The binder covers a patch of RNA pyrophosphohydrolase, from Pseudomonadota, where loops and a short helical stretch border arginine-rich strands. All structures and outcomes here are model predictions, untested by experiment.

Target sequence: MAEQLHSVSDDDGYRPNVGIVLFNSTGQVLWARRSRHDGWQFPQGGIEQGETVEQAAYRELYEEVGLRPQNVELMGRTRNWLRYDVPGSLRSRSTTFKGQKQVWFLMKMLASDHEICLNHSEAPEFDRWRWVDYWLPPRKVVSFKRGVYELALSELEPMLRLV

Starting binder: EKYEITDEQMSFLVRTFYYGEGDEEDAEELVKSLSLEDLTYVYAFLVQNYTKEERAKLRNFLEMLRELIDERKEELGVEDDDD

Each design edits the reference, meaning the best binder so far. Edited residues belong to the binder, and their contact partners to the target.

Do p.Val14Leu, p.Gln48Tyr and p.Asp82Val make a better or worse binder? Val14 has no steady partner, Gln48 in helix 3 hydrogen-bonds to target Asp38, Gln100 and Lys145, and Asp82 pairs with Arg128.

Result: A much worse binder is predicted, with no reliable placement. Losing the amide's hydrogen bonds and a salt bridge may both contribute.

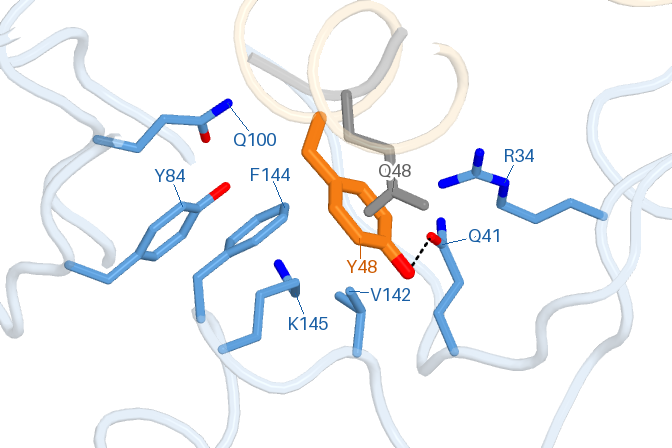
Here p.Gln48Tyr appears near target Arg34, Gln100, Phe144 and Lys145, with the old side chain gray, the new orange and the target blue. These views use one predicted model apiece and draw its polar contacts as dashes; the text follows the consensus of the predictions, so the two can differ.

How does predicted affinity change with p.Ala44Lys, p.Tyr50Trp and p.Asp80Gln? Ala44 grazes target Asp38, Val142 and Phe144, loop residue Tyr50 brushes Arg15, and Asp80 hydrogen-bonds to His37.

Result: Predicted affinity falls sharply, and the binding mode is uncertain. Burying lysine beside hydrophobic residues could be costly, as could the bulkier tryptophan.

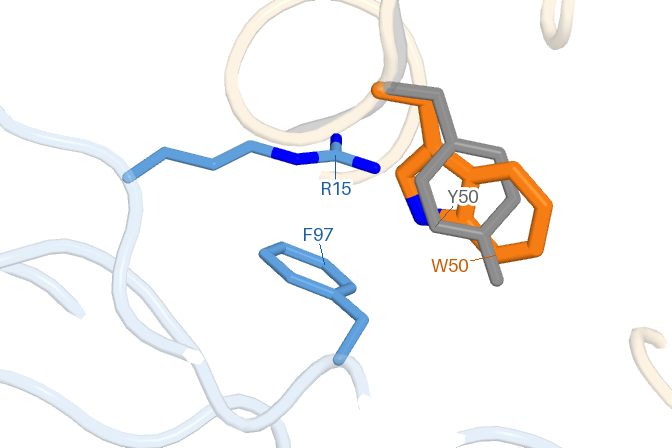
The p.Tyr50Trp variant is overlaid on the earlier pose, beside target Arg15 and Phe97.

Where does a design with p.Ser11Thr, p.Arg15Lys and p.Glu54His rank? In helix 1, Ser11 touches target Ser89 and Arg15 lacks a steady partner; Glu54 in helix 4 pairs with the target's Arg15.

Result: Below the reference in predicted binding, without a dependable pose. Histidine probably cannot replace glutamate's salt bridge.

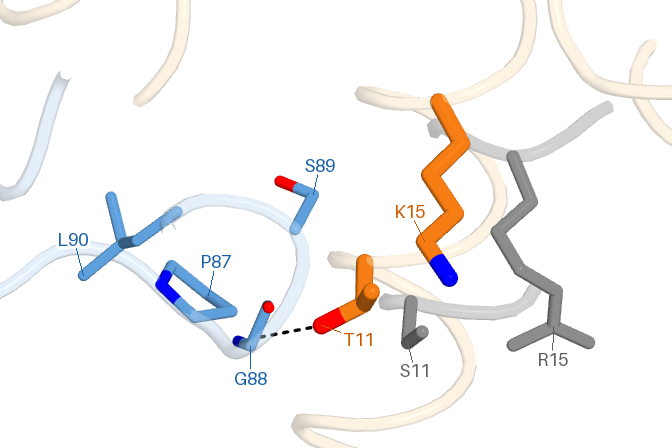
Edits p.Ser11Thr and p.Arg15Lys appear with target Pro87 through Leu90.

What is the expected effect of p.Tyr18Phe and p.Glu21Asp? Tyr18 in helix 1 makes no lasting contact, while loop residue Glu21 pairs with target Arg93.

Result: They are expected to diminish binding greatly, leaving the pose unresolved. Both edits are conservative, and the contacts offer no clear explanation.

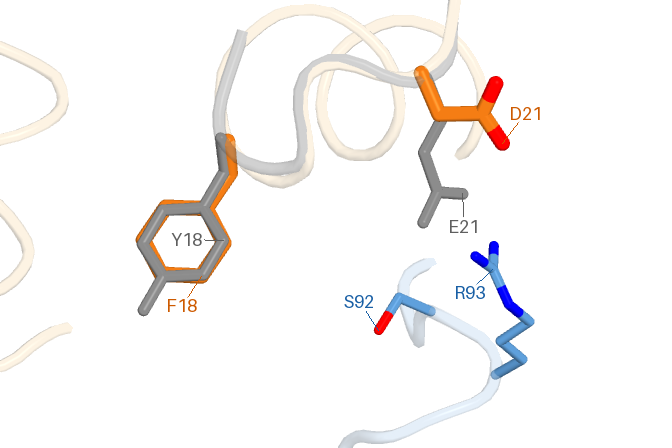
Edits p.Glu21Asp and p.Tyr18Phe are overlaid on the earlier pose, with target Ser92 and Arg93.

Is the binder better or worse with p.Tyr43Lys and p.Asp80Ser? Tyr43 in helix 3 rests against target Asp38, and Asp80 in the tail bonds to His37.

Result: A worse binder is predicted, its placement uncertain. Lysine could complement Asp38, so disturbing the His37 bond may be the problem.

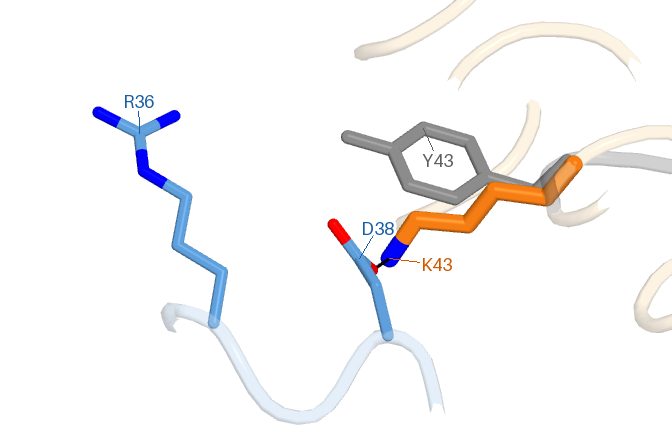
Edit p.Tyr43Lys is shown with target Arg36 and Asp38.

What happens to predicted affinity with p.Glu1Met, p.Met10Ile and p.Phe45Val? Glu1 skims target Ser143 and Arg146, Met10 in helix 1 has no steady partner, and Phe45 in helix 3 lies against Val86, Pro87, Leu90 and Phe144.

Result: Predicted affinity rises, and this becomes the reference. Met1 grazes target Val142, Ile10 meets Pro87 and Gly88, and Val45 keeps Pro87 and Phe144. Binder Tyr41 gains Pro87, though Gln48 loses its bonds to Asp38 and Gln100. Compact branched side chains may seat the target's loop better, but no edit can be credited alone.

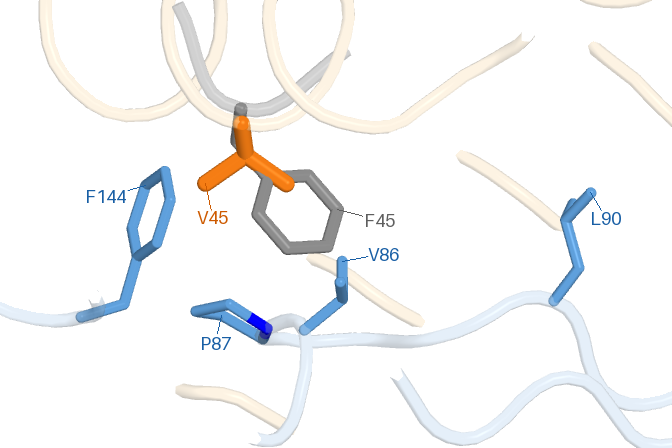
Edit p.Phe45Val is shown with target Val86, Pro87, Leu90 and Phe144.

How should p.Tyr18Arg with p.Glu53Asp and p.Arg66His be ranked? Tyr18 now touches target Leu90; in helix 4, Glu53 has no steady partner and Arg66 lies against the like-charged Arg36.

Result: Far below the reference in predicted binding, with no trustworthy pose. Arginine may be a poor neighbour for Leu90, and easing the repulsion with Arg36 evidently does not rescue the combination.

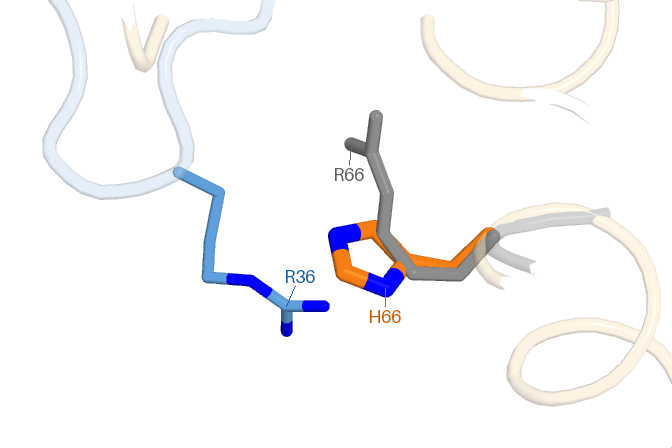
The p.Arg66His variant is overlaid on the earlier pose, beside target Arg36.

What should be expected of p.Ser11Ala, p.Arg15Lys and p.Tyr41Ser? Ser11 touches target Gly88, binder Arg15 grazes Arg91, and Tyr41 in helix 3 covers Pro87, Val142 and Phe144.

Result: Binding is expected to weaken greatly. Ala11 keeps Gly88 and Lys15 reaches Leu90, but Ser41 only brushes Phe144, and binder Asn49 loses Gln100 and Phe144. Removing the ring probably uncovers the hydrophobic patch.

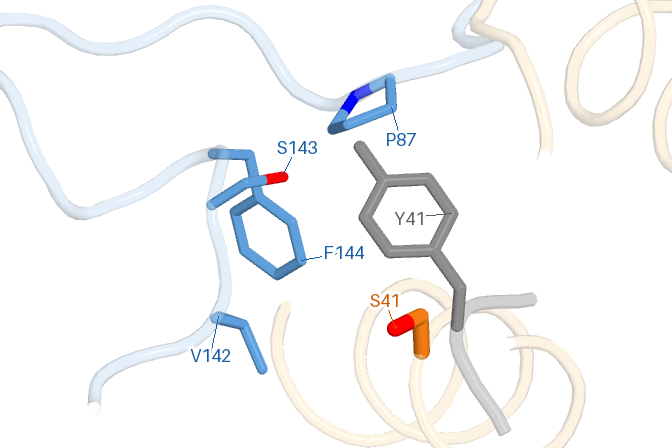
Edit p.Tyr41Ser is shown with target Pro87, Val142, Ser143 and Phe144.

Would p.Tyr41Met, p.Asn49Asp and p.Tyr50Glu give a better or worse binder? Tyr41 covers that same patch, Asn49 hydrogen-bonds to target Tyr84 and Gln100, and Tyr50 contacts Leu90 and Phe97.

Result: The prediction is a much worse binder, with no settled position. Two rings disappear, and the new acids may be costly to bury near target Val86 and Phe97.

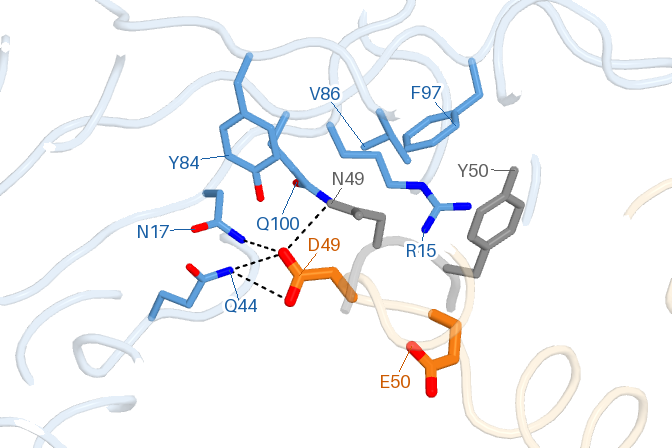
Edits p.Asn49Asp and p.Tyr50Glu appear with target Arg15, Tyr84, Val86, Phe97 and Gln100.

How does predicted affinity respond to p.Glu54Leu and p.Arg66Leu? Glu54 forms a salt bridge with target Arg15, and Arg66 adjoins Arg36.

Result: Predicted affinity drops steeply, and the pose is unreliable. Leucine cannot form that bridge and probably suits neither charged setting.

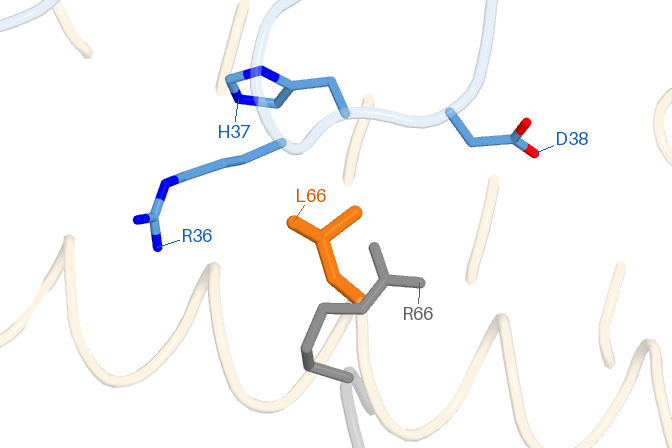
Edit p.Arg66Leu is shown with target Arg36, His37 and Asp38.

Where do p.Val14Phe and p.Tyr18Phe place the design? Both original residues, in helix 1, touch target Leu90.

Result: Above the reference in predicted binding, so both carry forward. Phe14 only grazes target Pro87 and Gly88, and Phe18 has no steady partner. However, binder Val47 gains contact with Asp38 and Gln48 regains its bonds there, suggesting an indirect benefit through the binder's seating.

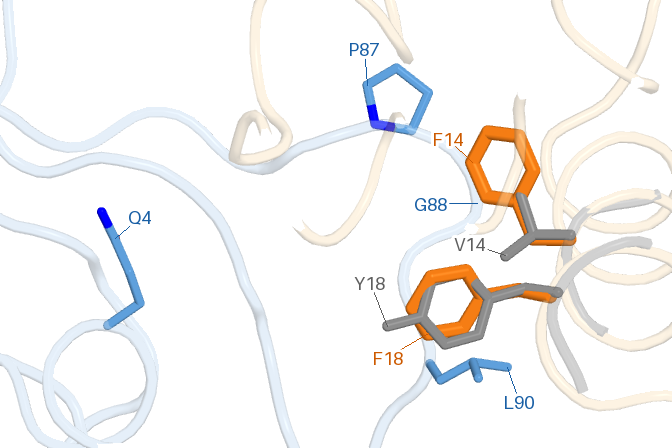
Edits p.Val14Phe and p.Tyr18Phe appear with target Pro87, Gly88 and Leu90.

What effect is expected from p.Tyr43Lys and p.Ala44Leu? Tyr43 leans on target Arg36 and Asp38, while Ala44 scarcely reaches Asp38, Val142 and Phe144.

Result: They are expected to enhance binding, giving a new reference. Lys43 pairs with target Asp38 and hydrogen-bonds to the His37 backbone, while Leu44 settles against Asp38 and Val142. Binder Arg66 also pairs with Asp38, as Gln48 loses one bond there. Charge matching and fuller packing probably help, though Lys43's earlier setback alongside p.Asp80Ser suggests that context matters.

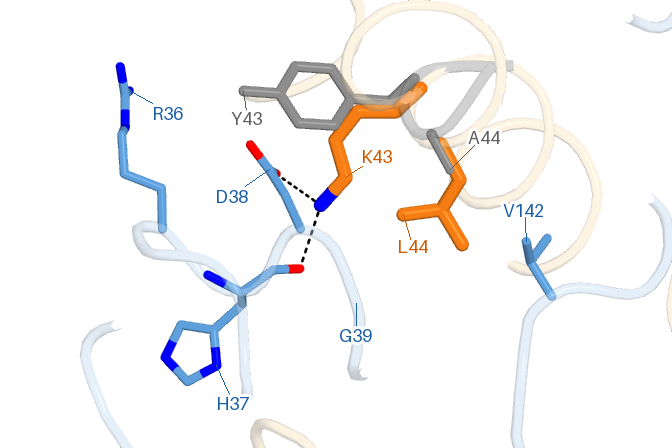
Edits p.Tyr43Lys and p.Ala44Leu appear with target Arg36, His37, Asp38 and Val142.

Do p.Ser11Glu and p.Gln48Phe make the binder better or worse? Ser11 touches target Gly88, and Gln48 hydrogen-bonds to Lys145 and the Asp38 backbone.

Result: A far worse binder is predicted. Glu11 meets target Leu90, and Phe48 touches Arg34, Gly39, Gln41, Val142, Phe144 and Lys145, but its ring cannot make the amide's bonds. As with tyrosine here, bulk seems a poor substitute for polar pairing, although Glu11 may share the blame.

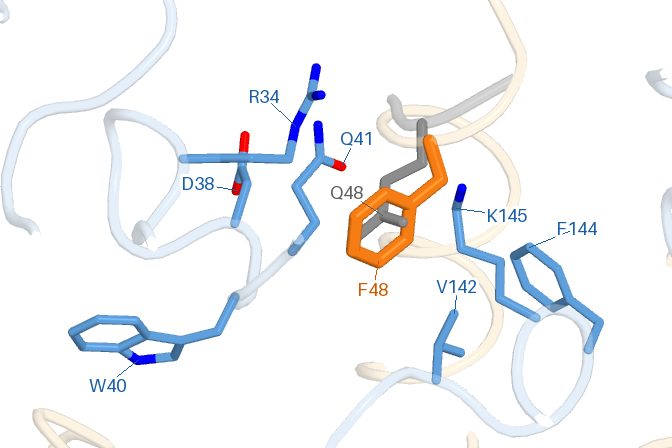
Edit p.Gln48Phe is shown with target Arg34, Asp38, Gln41, Phe144 and Lys145.

Which way does predicted affinity move with p.Tyr3Met and p.Asn49Arg? Tyr3 hydrogen-bonds to target Ser143; Asn49 bonds to Tyr84 and Gln100 while nestling against Val86 and Phe144.

Result: Predicted affinity falls sharply, with no convincing placement. Methionine lacks the hydroxyl, and arginine is probably too long and charged for asparagine's niche.

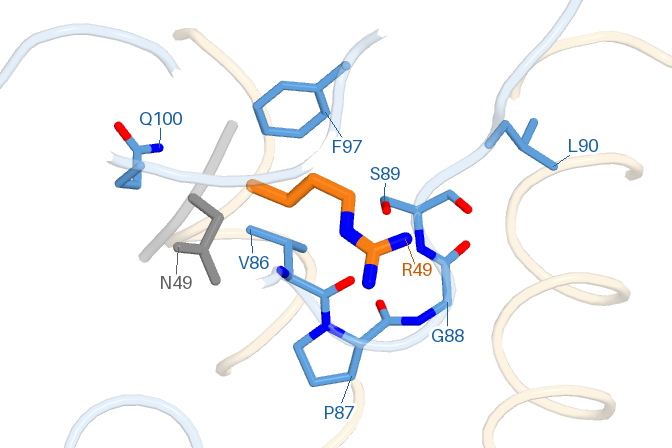
The p.Asn49Arg variant is overlaid on the earlier pose, near target Val86, Leu90, Phe97 and Gln100.

How does a design with p.Glu21Asp, p.Asp23Asn and p.Tyr50Leu rank? Glu21 and Asp23 currently lack steady partners, and Tyr50 rests on target Val86 and Phe97.

Result: About level with the reference in predicted binding, so the edits are not kept. Asp21 pairs with target Arg93, Asn23 stays unengaged, and Leu50 contacts Leu90, while binder Asn49 loses its Gln100 bond. Gains and losses may cancel.

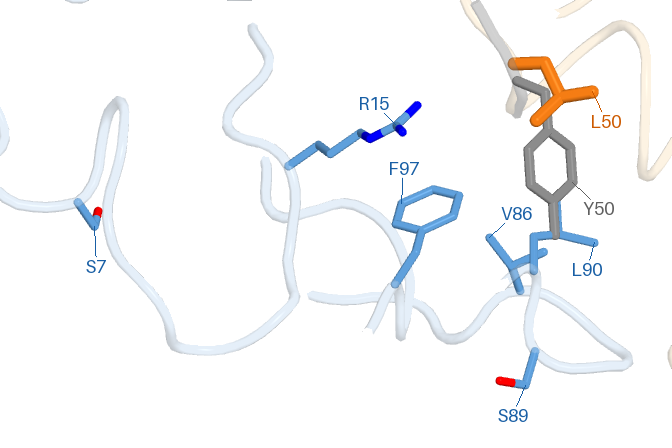
Edit p.Tyr50Leu is shown with target Arg15, Val86, Leu90 and Phe97.

What is the expected outcome of p.Lys43Glu, p.Leu44Tyr and p.Tyr50Trp? Lys43 pairs with target Asp38, Leu44 touches Asp38 and Val142, and Tyr50 meets Val86 and Phe97.

Result: Binding is expected to diminish greatly, and the pose is uncertain. Glutamate likely repels Asp38, and the larger rings may crowd the interface.

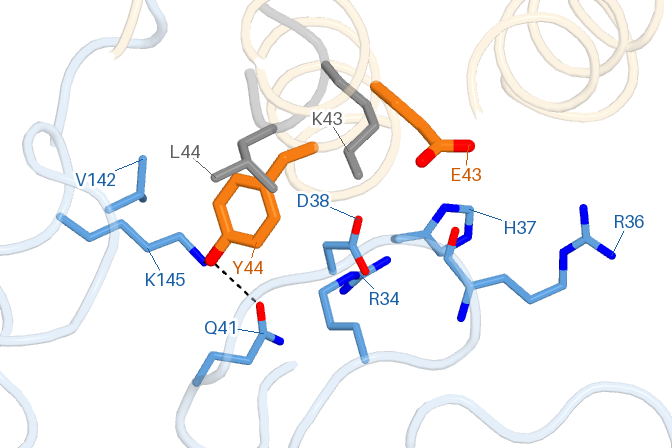
Edits p.Leu44Tyr and p.Lys43Glu appear with target Arg34, Arg36, Asp38 and Val142.

The best design overall carries p.Glu1Met, p.Met10Ile, p.Val14Phe, p.Tyr18Phe, p.Tyr43Lys, p.Ala44Leu and p.Phe45Val. It is predicted to bind far better than the start, with a confidently modelled interface.

Final binder: MKYEITDEQISFLFRTFFYGEGDEEDAEELVKSLSLEDLTYVKLVLVQNYTKEERAKLRNFLEMLRELIDERKEELGVEDDDD

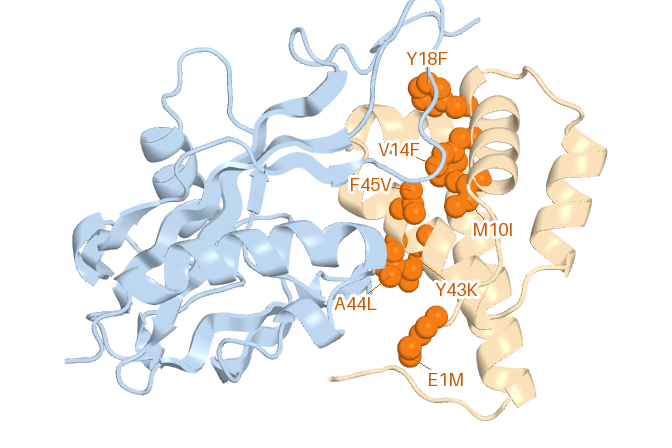
The final complex shows the target in pale blue, the binder in pale orange and the changed side chains as orange spheres.

What does this target want from a binder? Since the edits come in groups, preferences at single positions remain inferences. The predictions favor an interface centred on helix 3, with binder Tyr41's ring and the aliphatic Leu44 and Val45 covering target Pro87, Val142 and Phe144, and Ile10 meeting Pro87 and Gly88. They favor neutral amides at binder positions 48 and 49 for hydrogen bonding, lysine at 43 opposite target Asp38, and tyrosine or leucine at 50. Around the edge, they favor keeping binder Tyr3, Glu54, Arg66, Asp80 and Asp82 facing target Ser143, Arg15, Asp38, His37 and Arg128, respectively.

They argue against rings at binder position 48, charges at 49, an acid at 43, lysine or tyrosine at 44, tryptophan or glutamate at 50, and removing the ring at 41 or the acid at 54.